Target: a DUF4176 domain-containing protein from Enterococcus faecalis.

Target sequence: MVKKQVVLTVPQFKRFMGFVDTIFTEIYPIGTIVELDEELLTEDVKVLFTTDELGLFVSVQGRKLTIPETQMMIDYVGTLWPFGLQAEVEPIYFNSVMVKRVISEGPTNAYEEKFTFEVLRKQLVQDEKYSCTYV

Starting binder, the first template: SEELEDKAEKIDKFLDKLDGDDDDEDEDKTIVIDPEKDNFGELFFLVADAFLEDIDEVLPSVKKKLKNDKEEIEASLKEFRKQMRLYLKEEGL

A model of the two together, with the target as the first chain:
Amino acid sequence: MVKKQVVLTVPQFKRFMGFVDTIFTEIYPIGTIVELDEELLTEDVKVLFTTDELGLFVSVQGRKLTIPETQMMIDYVGTLWPFGLQAEVEPIYFNSVMVKRVISEGPTNAYEEKFTFEVLRKQLVQDEKYSCTYV
Amino acid sequence: SEELEDKAEKIDKFLDKLDGDDDDEDEDKTIVIDPEKDNFGELFFLVADAFLEDIDEVLPSVKKKLKNDKEEIEASLKEFRKQMRLYLKEEGL
């Protein structure tokens, strides 16, 4: 009997990767502070960091959200750390792949873990949604 | 055997799920996964089950695997993302 190999077109492979990410990637709690990987940022995003004395630090404020203008799902929205939310400063959108390292993990408990599992993994799989990273 | 036929049917059904409306680009290129030999084999079937069956029955198995093999899974995901980025860069995507 010949073992069946799985042959994927490039579009199928990208969608498979998207679903693997939805199911398996770590989802950081709100309040997590991350450093972004400068090599993966566009120049438009880089100019939002007005000082180079610190790393490109962002505090996670929202997770797995649809951007209304494009209907794209993005993994995170955040604010410059340690400045926080500032008038006249736009939020920073980023995906898990752009995270260089975690500086400080945000608070979590059984309630937060249940929300992450039920809403940010289960519901997304049922809706067949994944990060725009893989589009 | 019947188990092998069930796996083949599952693969075919999941591949149909992976099709999109705008799949006319890069159709001449393919990626081959051996689901029984590659590190991604178990992940492929877990993902397939999540979409073809009740997700509630599969996610506990996902959580158990992450608990038992967290570092291996994270390394595999990191390598997977790296290879996708390199592949897309070669395609000009």
């Amino acid at each position: 009997m010949v073992k069946k190999q799985v042959v994927l077109t490039v579009p199928q492979f990208k969608r498979f990767m998207g679903f693997v990410d939805t199911i398996f990637t770590e989802i950081y709690p709100i309040g997590t502070i991350v450093e972004l990987d400068e090599e993966l940022l566009t120049e438009d995003v880089k100019v939002l960091f007005t000082t180079d004395e610190l790393g490109l630090f962002v505090s996670v404020q929202g997770r797995k959200l649809t951007i209304p203008e494009t209907q794209m799902m993005i993994d995170y929205v955040g604010t410059l750390w340690p400045f926080g939310l500032q008038a006249e400063v736009e939020p920073i959108y980023f995906n898990s792949v752009m995270v260089k390292r975690v500086i400080s993990e945000g608070p979590t408990n059984a309630y937060e873990e249940k929300f992450t599992f039920e809403v940010l993994r289960k519901q997304l799989v049922q809706d067949e949604k994944y990060s725009c990273t893989y589009v | 055997s019947e188990e092998l036929e069930d796996k083949a049917e599952k693969i075919d059904k999941f591949l149909d799920k992976l099709d999109g409306d705008d799949d006319d680009e890069d159709e001449d290129k393919t990626i081959v996964i051996d689901p029984e030999k590659d590190n991604f084999g178990e992940l492929f079937f877990l993902v397939a089950d999540a979409f073809l069956e009740d997700i509630d029955e599969v996610l506990p198995s996902v959580k158990k695997k992450l608990k038992n093999d967290k570092e291996e899974i994270e390394a595999s995901l990191k390598e997977f993302r790296k290879q996708m980025r390199l592949y897309l860069k070669e395609e000009g995507l």

Nothing here comes from a lab: the structures are modelled, and each effect is called from how well a structure prediction model rates the interface.

### Candidate 1: strand 1 and the loop after it

After p.Asp34Val + p.Glu36Leu, does the binder bind the target more or less avidly?

Prediction: more avidly, it seems, so both swaps join the template. In the old model, Asp34 on strand 1 has no steady partner, and Glu36, in the loop that follows, only grazes target Lys3. Val34 now pairs backbone to backbone with target Val6 and rests on Val6, Leu8 and Phe13. Leu36 covers target Lys3, Lys4, Gln5 and Val6, and its backbone pairs with Lys4. A likely reason is that oily side chains suit this largely apolar edge better than acids do. The swaps arrive together, so their shares can't be separated.

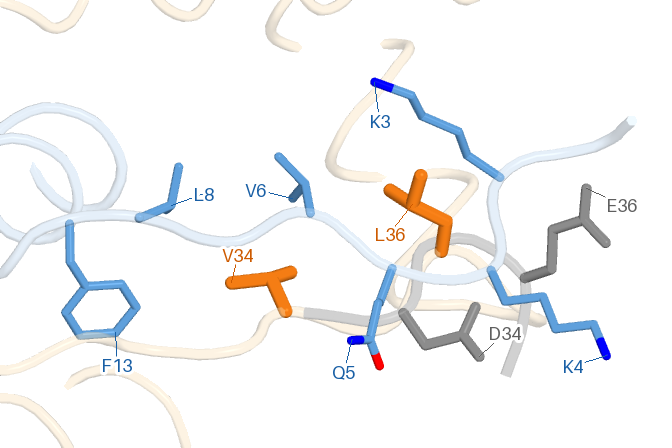
Close-up of p.Asp34Val + p.Glu36Leu, with the old side chains in gray, the new ones in orange and target residues Lys3, Lys4, Gln5, Val6, Leu8 and Phe13 in blue. Here and below, any dashes link polar atoms that lie close in one sampled model; the text follows the consensus of the predictions, so the two can differ.

### Candidate 2: the loop again, and helix 3

Explain whether the p.Leu36Glu + p.Leu59Ile variant gains or loses affinity for the target compared with the template.

Prediction: it loses affinity, and by a wide margin; the template stays as it was. Leu36 gives up its packing on target Lys3, Lys4, Gln5 and Val6 and its backbone pairing with Lys4, while Glu36 makes only slight contact with Val2. On helix 3, Ile59 still rests on target Phe117 and Lys122, just as Leu59 does. The contacts therefore point towards position 36, where a charged side chain probably can't replace the oily cover, though the pair is not tested apart.

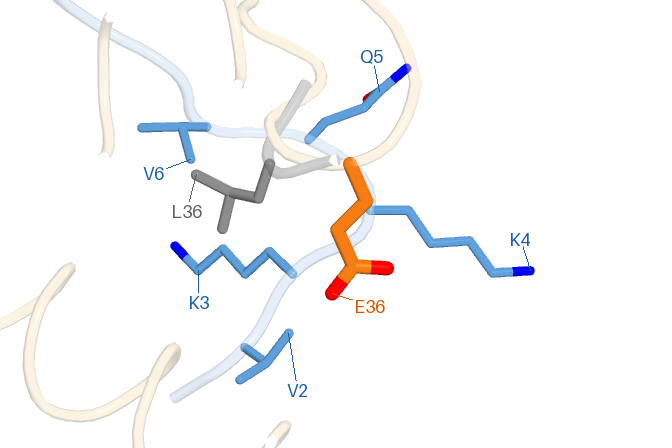
Close-up of p.Leu36Glu, with target residues Val2, Lys3, Lys4, Gln5 and Val6.

### Candidate 3: two tyrosines

Imagine a version of this binder that differs from the template only by p.Val34Tyr + p.Phe80Tyr. How would its affinity for the target compare?

Prediction: lower affinity than the template, which is kept. Val34 on strand 1 pairs with target Val6 and packs on Val6, Leu8 and Phe13; Tyr34 touches only Gln5. On helix 3, Phe80 lies against target Phe13, Phe16 and Met17, and Tyr80 keeps only Met17. Tyrosine's extra bulk at 34 and its polar hydroxyl at 80 may both fit poorly, but the two effects are not isolated.

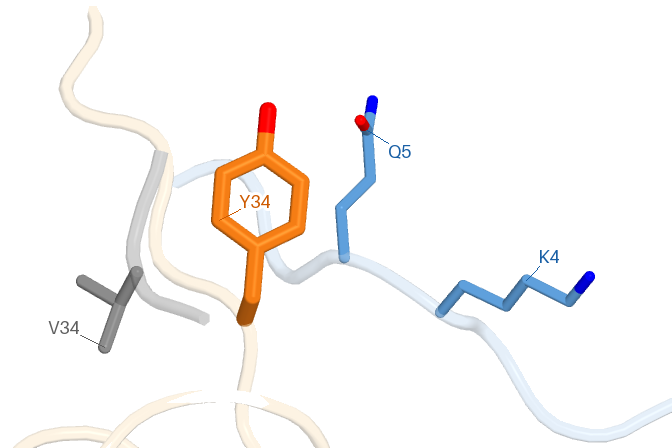
Close-up of p.Val34Tyr, with the old binder laid onto the new pose and target residues Lys4 and Gln5 drawn.

### Candidate 4: two positions on helix 1

After p.Ile11Ser + p.Asp19Phe, does the binder bind the target more or less avidly?

Prediction: far less avidly, it seems, and neither swap is kept. In the template, Ile11 brushes target Lys3 and Val6, and Asp19 hydrogen-bonds to target Gln12. For the variant, the model settles on no trustworthy placement, so there are no new contacts to read. The old ones are modest and don't explain so large a drop, nor show which swap matters more.

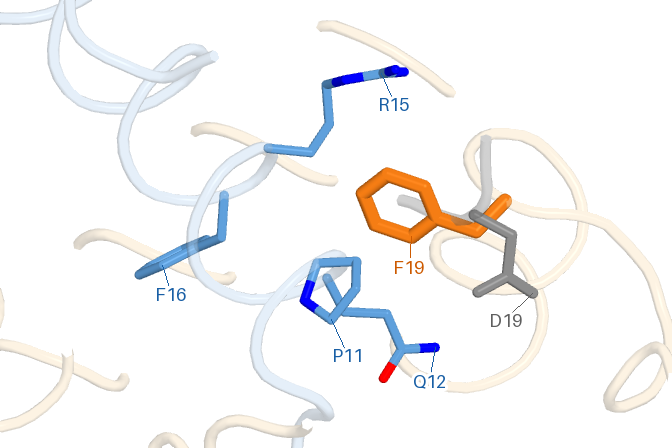
Close-up of p.Asp19Phe, with the variant laid onto the earlier design's pose and target residues Pro11, Gln12, Arg15 and Phe16 drawn.

### Candidate 5: the start of helix 1 and the far end of helix 3

Explain whether the p.Leu4Val + p.Arg81Phe variant gains or loses affinity for the target compared with the template.

Prediction: neither; affinity is about the same, and the template is unchanged. Val4 stays on target Val2 but lets go of Met1. Arg81 has a salt bridge with target Asp21, a hydrogen bond to Tyr134 and packing on Val97. Phe81 gives up the polar contacts, keeps Val97 and adds Leu40 and Thr133. Perhaps the new apolar contact makes up for the lost charge pairing.

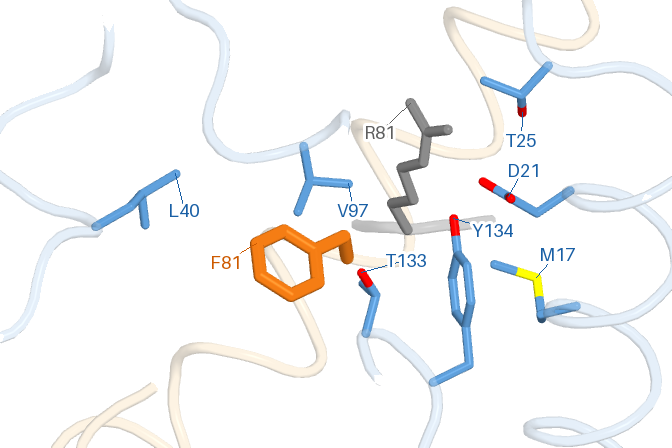
Close-up of p.Arg81Phe, with target residues Met17, Asp21, Thr25, Leu40, Val97, Thr133 and Tyr134.

### Candidate 6: helix 2 and the middle of helix 3

Imagine a version of this binder that differs from the template only by p.Phe51Met + p.Lys63Arg. How would its affinity for the target compare?

Prediction: higher affinity than the template, so both swaps are carried forward. The contacts do not explain why. Met51, on helix 2, keeps target Phe19 and Glu128 but drops Ile23 and Val125. Arg63, on helix 3, does what Lys63 does: it packs on target Phe117 and forms a salt bridge with Glu118. What is clear is that a flexible, oily methionine is accepted at 51 and a positive charge at 63.

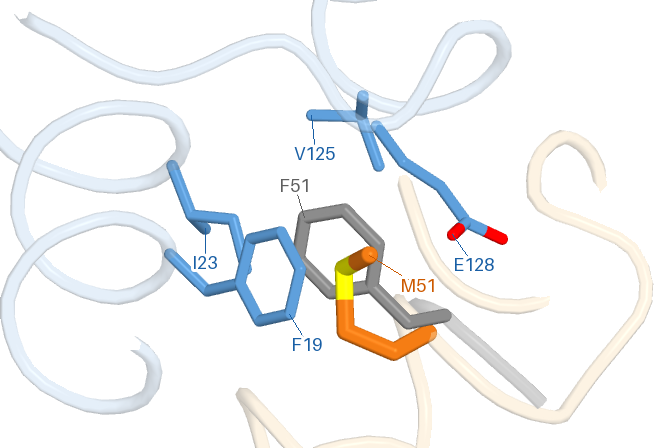
Close-up of p.Phe51Met, with target residues Phe19, Ile23, Val125 and Glu128.

### Candidate 7: a shorter side chain on helix 1

After p.Leu18Val + p.Ala50Val, does the binder bind the target more or less avidly?

Prediction: less avidly, it seems; the template stands. Leu18 packs on target Gln12, Arg15, Phe16 and Phe19. Val18 keeps only Gln12, although its backbone now hydrogen-bonds to Arg15. On helix 2, Val50 keeps target Ile23 and gains Val125. The loss fits valine being too short to fill the space at 18, if the added bulk at 50 is not to blame.

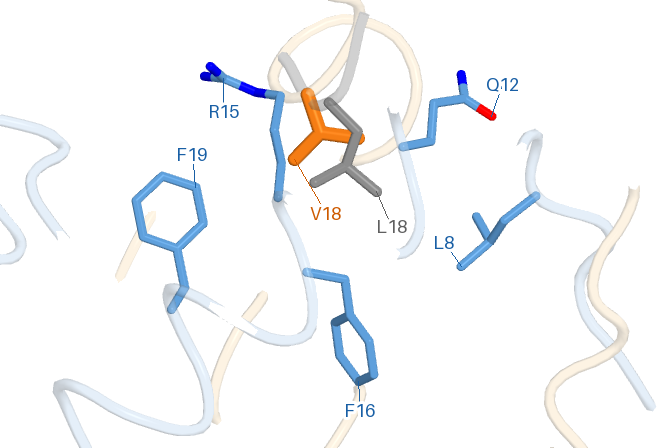
Close-up of p.Leu18Val, with target residues Leu8, Gln12, Arg15, Phe16 and Phe19.

### Candidate 8: charge changes on helices 2 and 3

Explain whether the p.Phe44Arg + p.Arg63Glu variant gains or loses affinity for the target compared with the template.

Prediction: it loses a great deal of affinity, and neither swap is kept. Arg44 still lies against target Val6 and Phe16, as Phe44 does, but it sets a positive charge on an oily patch. Glu63 loses both target Phe117 and the salt bridge with Glu118, which it would now face with a like charge. Either change could plausibly hurt, and the pair can't say which does more.

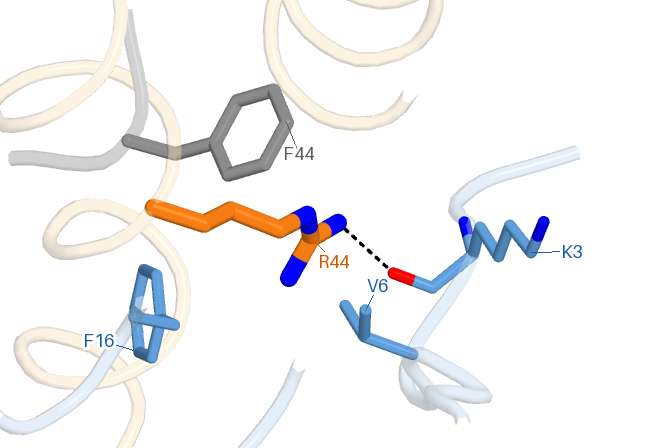
Close-up of p.Phe44Arg, with target residues Lys3, Val6 and Phe16.

### Candidate 9: a proline and a leucine

Imagine a version of this binder that differs from the template only by p.Pro35Ala + p.Leu46Phe. How would its affinity for the target compare?

Prediction: much lower affinity than the template, which stays. The direct contacts hardly change: residue 35, on strand 1, skims target Lys4 and Gln5 either way, and residue 46, on helix 2, packs on Phe24 either way. Nearby, Val47 loses target Phe24 and Ala50 loses Ile23. That hints at a small shift of helix 2, but does not account for the size of the drop.

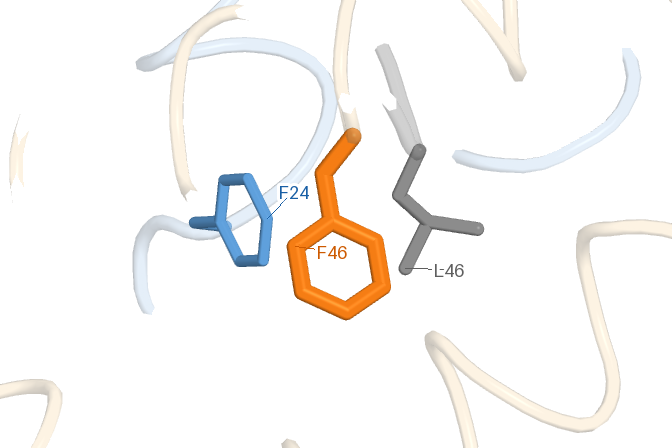
Close-up of p.Leu46Phe, with target residue Phe24.

### Candidate 10: an aromatic ring on helix 1

After p.Leu18Tyr + p.Leu77Ile, does the binder bind the target more or less avidly?

Prediction: apparently neither; binding looks unchanged, and the template is kept. Tyr18 leaves target Gln12 and Phe16, stays on Arg15 and Phe19, and adds both packing and a hydrogen bond to Glu128. Ile77, on helix 3, keeps target Val20 and Thr25 and picks up Phe24. Tyrosine is both large and polar, which may let it trade some oily contact for the hydrogen bond.

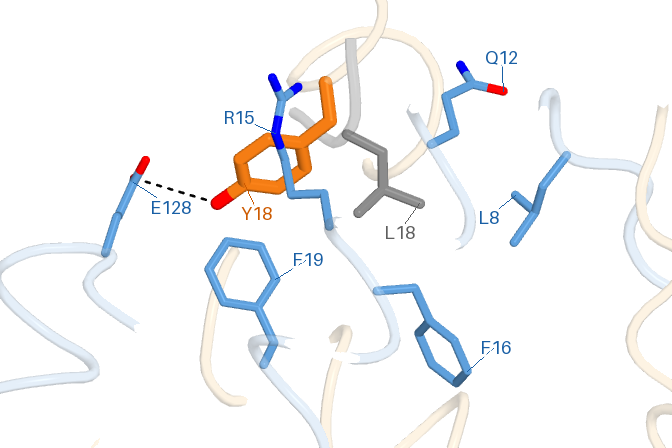
Close-up of p.Leu18Tyr, with target residues Leu8, Gln12, Arg15, Phe16, Phe19 and Glu128.

### Candidate 11: position 4 again, with position 63

Explain whether the p.Leu4Glu + p.Arg63Lys variant gains or loses affinity for the target compared with the template.

Prediction: neither; affinity is conserved, and the template does not change. Glu4 keeps its packing on target Val2, and its side chain hydrogen-bonds to the backbone of Met1. Lys63 stays on target Phe117, though the salt bridge with Glu118 is no longer seen. Position 4, near the start of helix 1, seems tolerant, perhaps because it asks for so little contact.

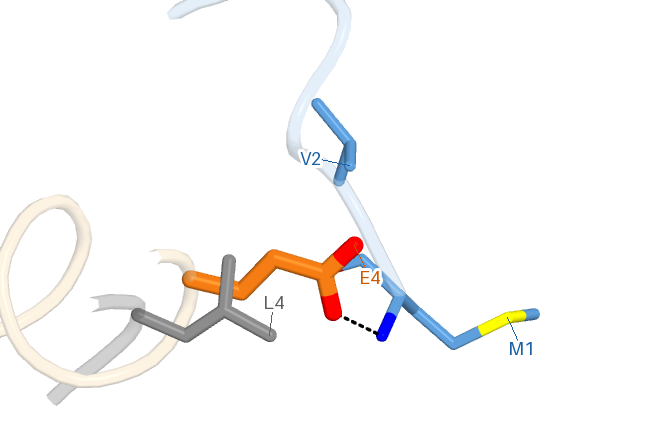
Close-up of p.Leu4Glu, with target residues Met1 and Val2.

### Candidate 12: position 36 with position 80

Imagine a version of this binder that differs from the template only by p.Leu36Glu + p.Phe80Leu. How would its affinity for the target compare?

Prediction: much lower affinity than the template, which is retained. Glu36 has no steady partner where Leu36 covers target Lys3, Lys4 and Gln5 and pairs with Lys4. Leu80 keeps target Phe13 and Met17 but loses Phe16, as expected of a smaller side chain without a ring. Glu36 has now come with a large predicted loss beside two different partners, which strengthens the case against it without proving it.

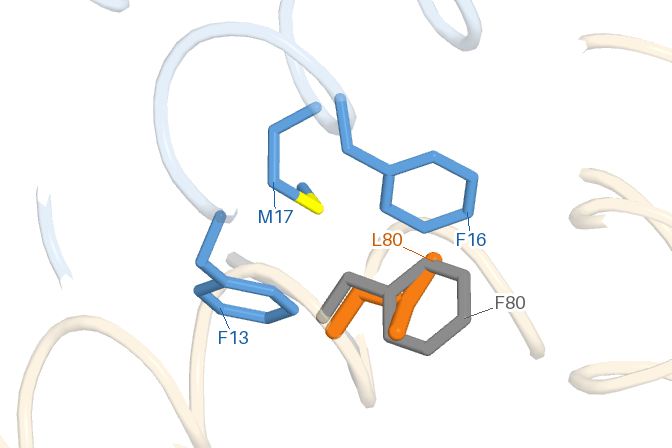
Close-up of p.Phe80Leu, with target residues Phe13, Phe16 and Met17.

### Candidate 13: an uncharged polar residue at 36

After p.Leu36Gln + p.Val47Met, does the binder bind the target more or less avidly?

Prediction: far less avidly, it seems, so the template stays. Gln36 carries no charge, yet it too loses target Lys3, Lys4 and Gln5 and the backbone pairing. Met47, on helix 2, keeps target Phe19, Val20, Ile23 and Phe24 and drops only Phe16. If position 36 is the main cause, the trouble there is polarity and not just negative charge.

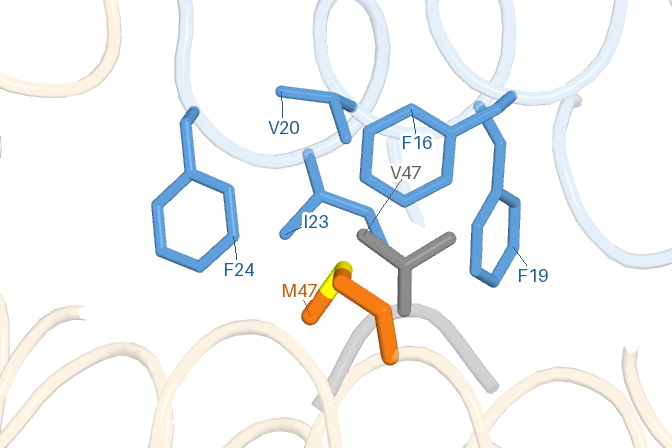
Close-up of p.Val47Met, with target residues Phe16, Phe19, Val20, Ile23 and Phe24.

### Candidate 14: strand 1 and the end of helix 3

Explain whether the p.Ile33Val + p.Met84Tyr + p.Leu88Met variant gains or loses affinity for the target compared with the template.

Prediction: it gains affinity, and all three swaps enter the template. Val33 packs on target Gln5, as Ile33 does. Tyr84 keeps target Phe13, Lys14 and Tyr134, adds Met17, and its side chain hydrogen-bonds to the backbone of Thr133. Met88 packs on Lys14, which Leu88 only skims. Tyr84 adds the most contact, plausibly because it offers both a ring and a polar group, but no swap is tested alone.

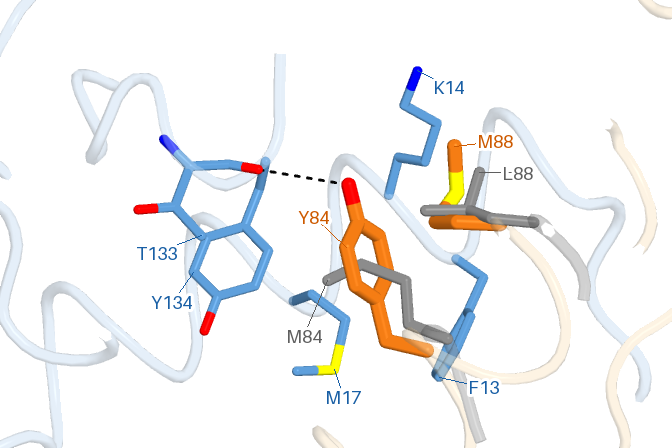
Close-up of p.Met84Tyr + p.Leu88Met, with target residues Phe13, Lys14, Met17, Thr133 and Tyr134.

### Candidate 15: helix 1 and two sites on helix 3

Imagine a version of this binder that differs from the template only by p.Ala8Ser + p.Ile55Lys + p.Val62Ala. How would its affinity for the target compare?

Prediction: much lower affinity than the template, which remains. Residue 8 has no steady target contact before or after. Lys55 still lies on target Lys122, Val125 and Gln126, but brings a positive charge close to that of Lys122. Ala62 gives up target Ile23 and Phe117 for a faint touch on Phe24, in line with its smaller size. Positions 55 and 62 are both suspects.

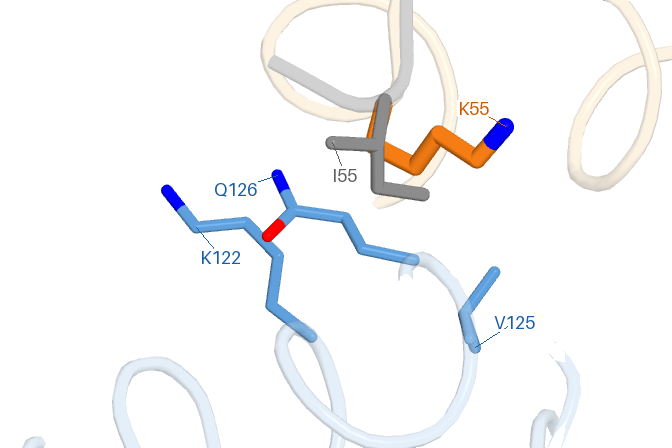
Close-up of p.Ile55Lys, with target residues Lys122, Val125 and Gln126.

### Candidate 16: a loop and two sites on helix 3

After p.Thr30Pro + p.Val62Ala + p.Leu66Lys, does the binder bind the target more or less avidly?

Prediction: far less avidly, it seems; none of the three is kept. Pro30 rests on target Val10, as Thr30 does. Ala62 moves from target Ile23 and Phe117 to Ile27 and Thr116, with a backbone pairing to Ile27. Lys66 loses target Phe24 and Phe117 altogether. A charged side chain is a poor match for those two rings, which may be part of the reason.

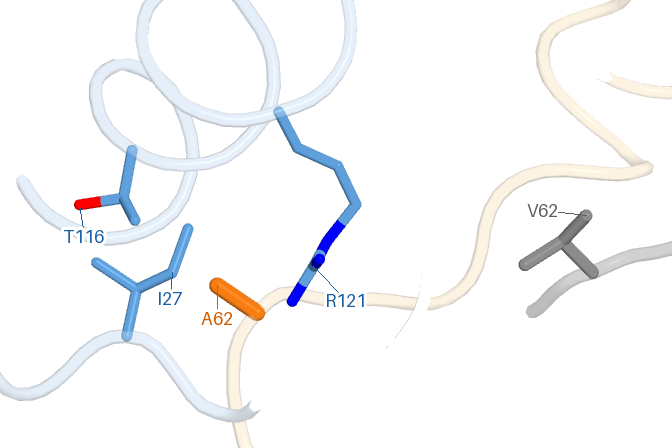
Close-up of p.Val62Ala, with the old binder laid onto the new pose and target residues Ile27, Thr116 and Arg121 drawn.

### Candidate 17: position 55 with helix 2

Explain whether the p.Ala48Ile + p.Ile55Lys variant gains or loses affinity for the target compared with the template.

Prediction: it loses affinity, and the template holds. Ile48, on helix 2, gains packing on target Phe19 and Ile23, where Ala48 has no steady contact. Lys55 loses target Lys122, Val125 and Gln126. Away from both swaps, Leu36 also lets go of target Lys3 and Lys4. The new contacts at 48 evidently don't make up for the rest, perhaps because lysine gives up apolar packing at 55.

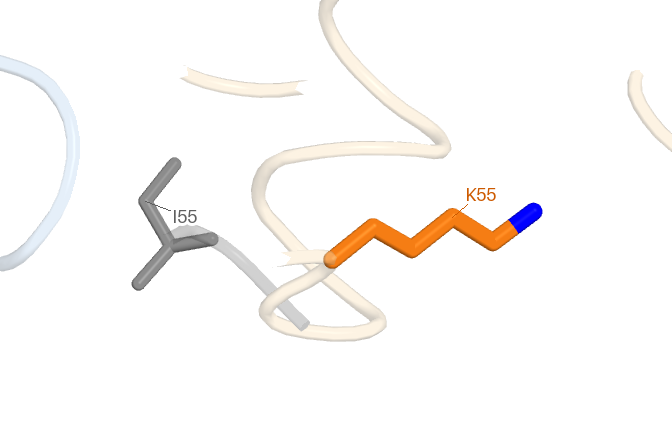
Close-up of p.Ile55Lys, with the old binder laid onto the new pose and no target residue close enough to be drawn.

### Candidate 18: position 55 with another helix 2 site

Imagine a version of this binder that differs from the template only by p.Leu43Val + p.Ile55Lys. How would its affinity for the target compare?

Prediction: lower affinity than the template, so neither swap is adopted. Val43 keeps target Phe24 and adds Val20. Lys55 stays on target Val125 and Gln126, leaves Lys122 and forms a salt bridge with Glu128. Even with that charge pairing the prediction falls, so one salt bridge may not repay what is lost here, though Val43 could also contribute.

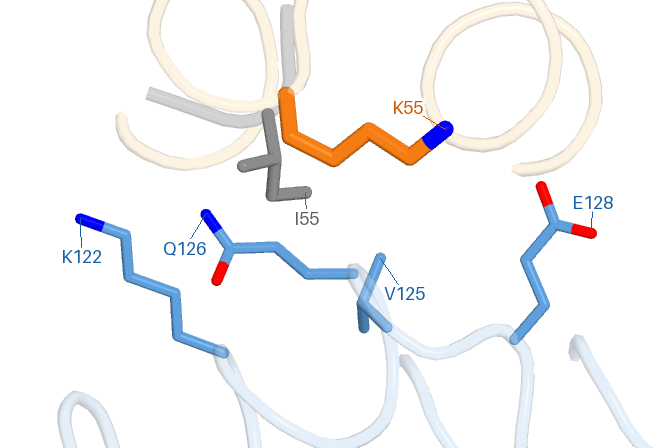
Close-up of p.Ile55Lys, with target residues Lys122, Val125, Gln126 and Glu128.

### The best design and what this target wants

The best design overall is the template set at candidate 14. It carries Val33, Val34, Leu36, Met51, Arg63, Tyr84 and Met88, and is predicted to bind far better than the starting binder.

Final sequence: SEELEDKAEKIDKFLDKLDGDDDDEDEDKTIVVVPLKDNFGELFFLVADAMLEDIDEVLPSVRKKLKNDKEEIEASLKEFRKQYRLYMKEEGL

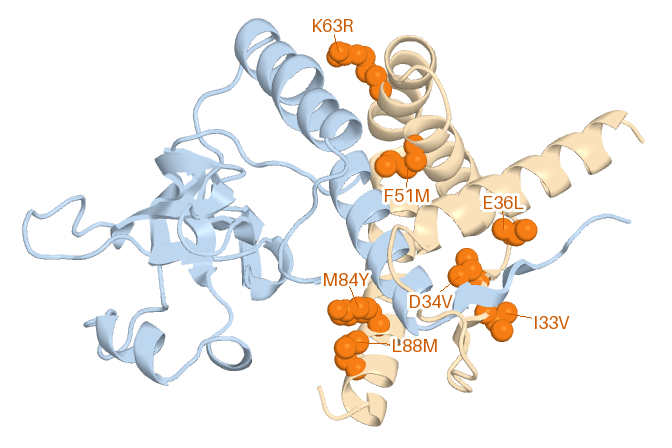
The whole final complex, with the target in pale blue, the binder in pale orange and the side chains that differ from the start shown as orange spheres.

The predictions favor an oily edge on the binder against the target's strand around Lys3 to Leu8. Leucine at 36 is the clearest case: glutamate twice and glutamine once all come with large losses, always beside another swap. Valine suits 34, where tyrosine does worse in a pair.

Against the target's helical face, from Phe13 to Phe24, they favor leucine at 18, with tyrosine tolerated and valine doubtful, and phenylalanine at 44 and 80. Valine at 62 and leucine at 66 also look worth keeping, since their replacements appear only in candidates that fall far.

Near target Lys122 and Val125, isoleucine at 55 is the safer choice, as lysine there accompanies a loss all three times. Next to target Glu118, position 63 accepts arginine or lysine, while glutamate is best avoided. Tyrosine at 84 is favored for combining ring packing with a hydrogen bond. Positions 4 and 81 leave more freedom.

Above all, the predictions advise against placing polar or charged side chains on the oily patches, and against trimming side chains that fill them. Most swaps were tried in company, so these are leanings, not proofs.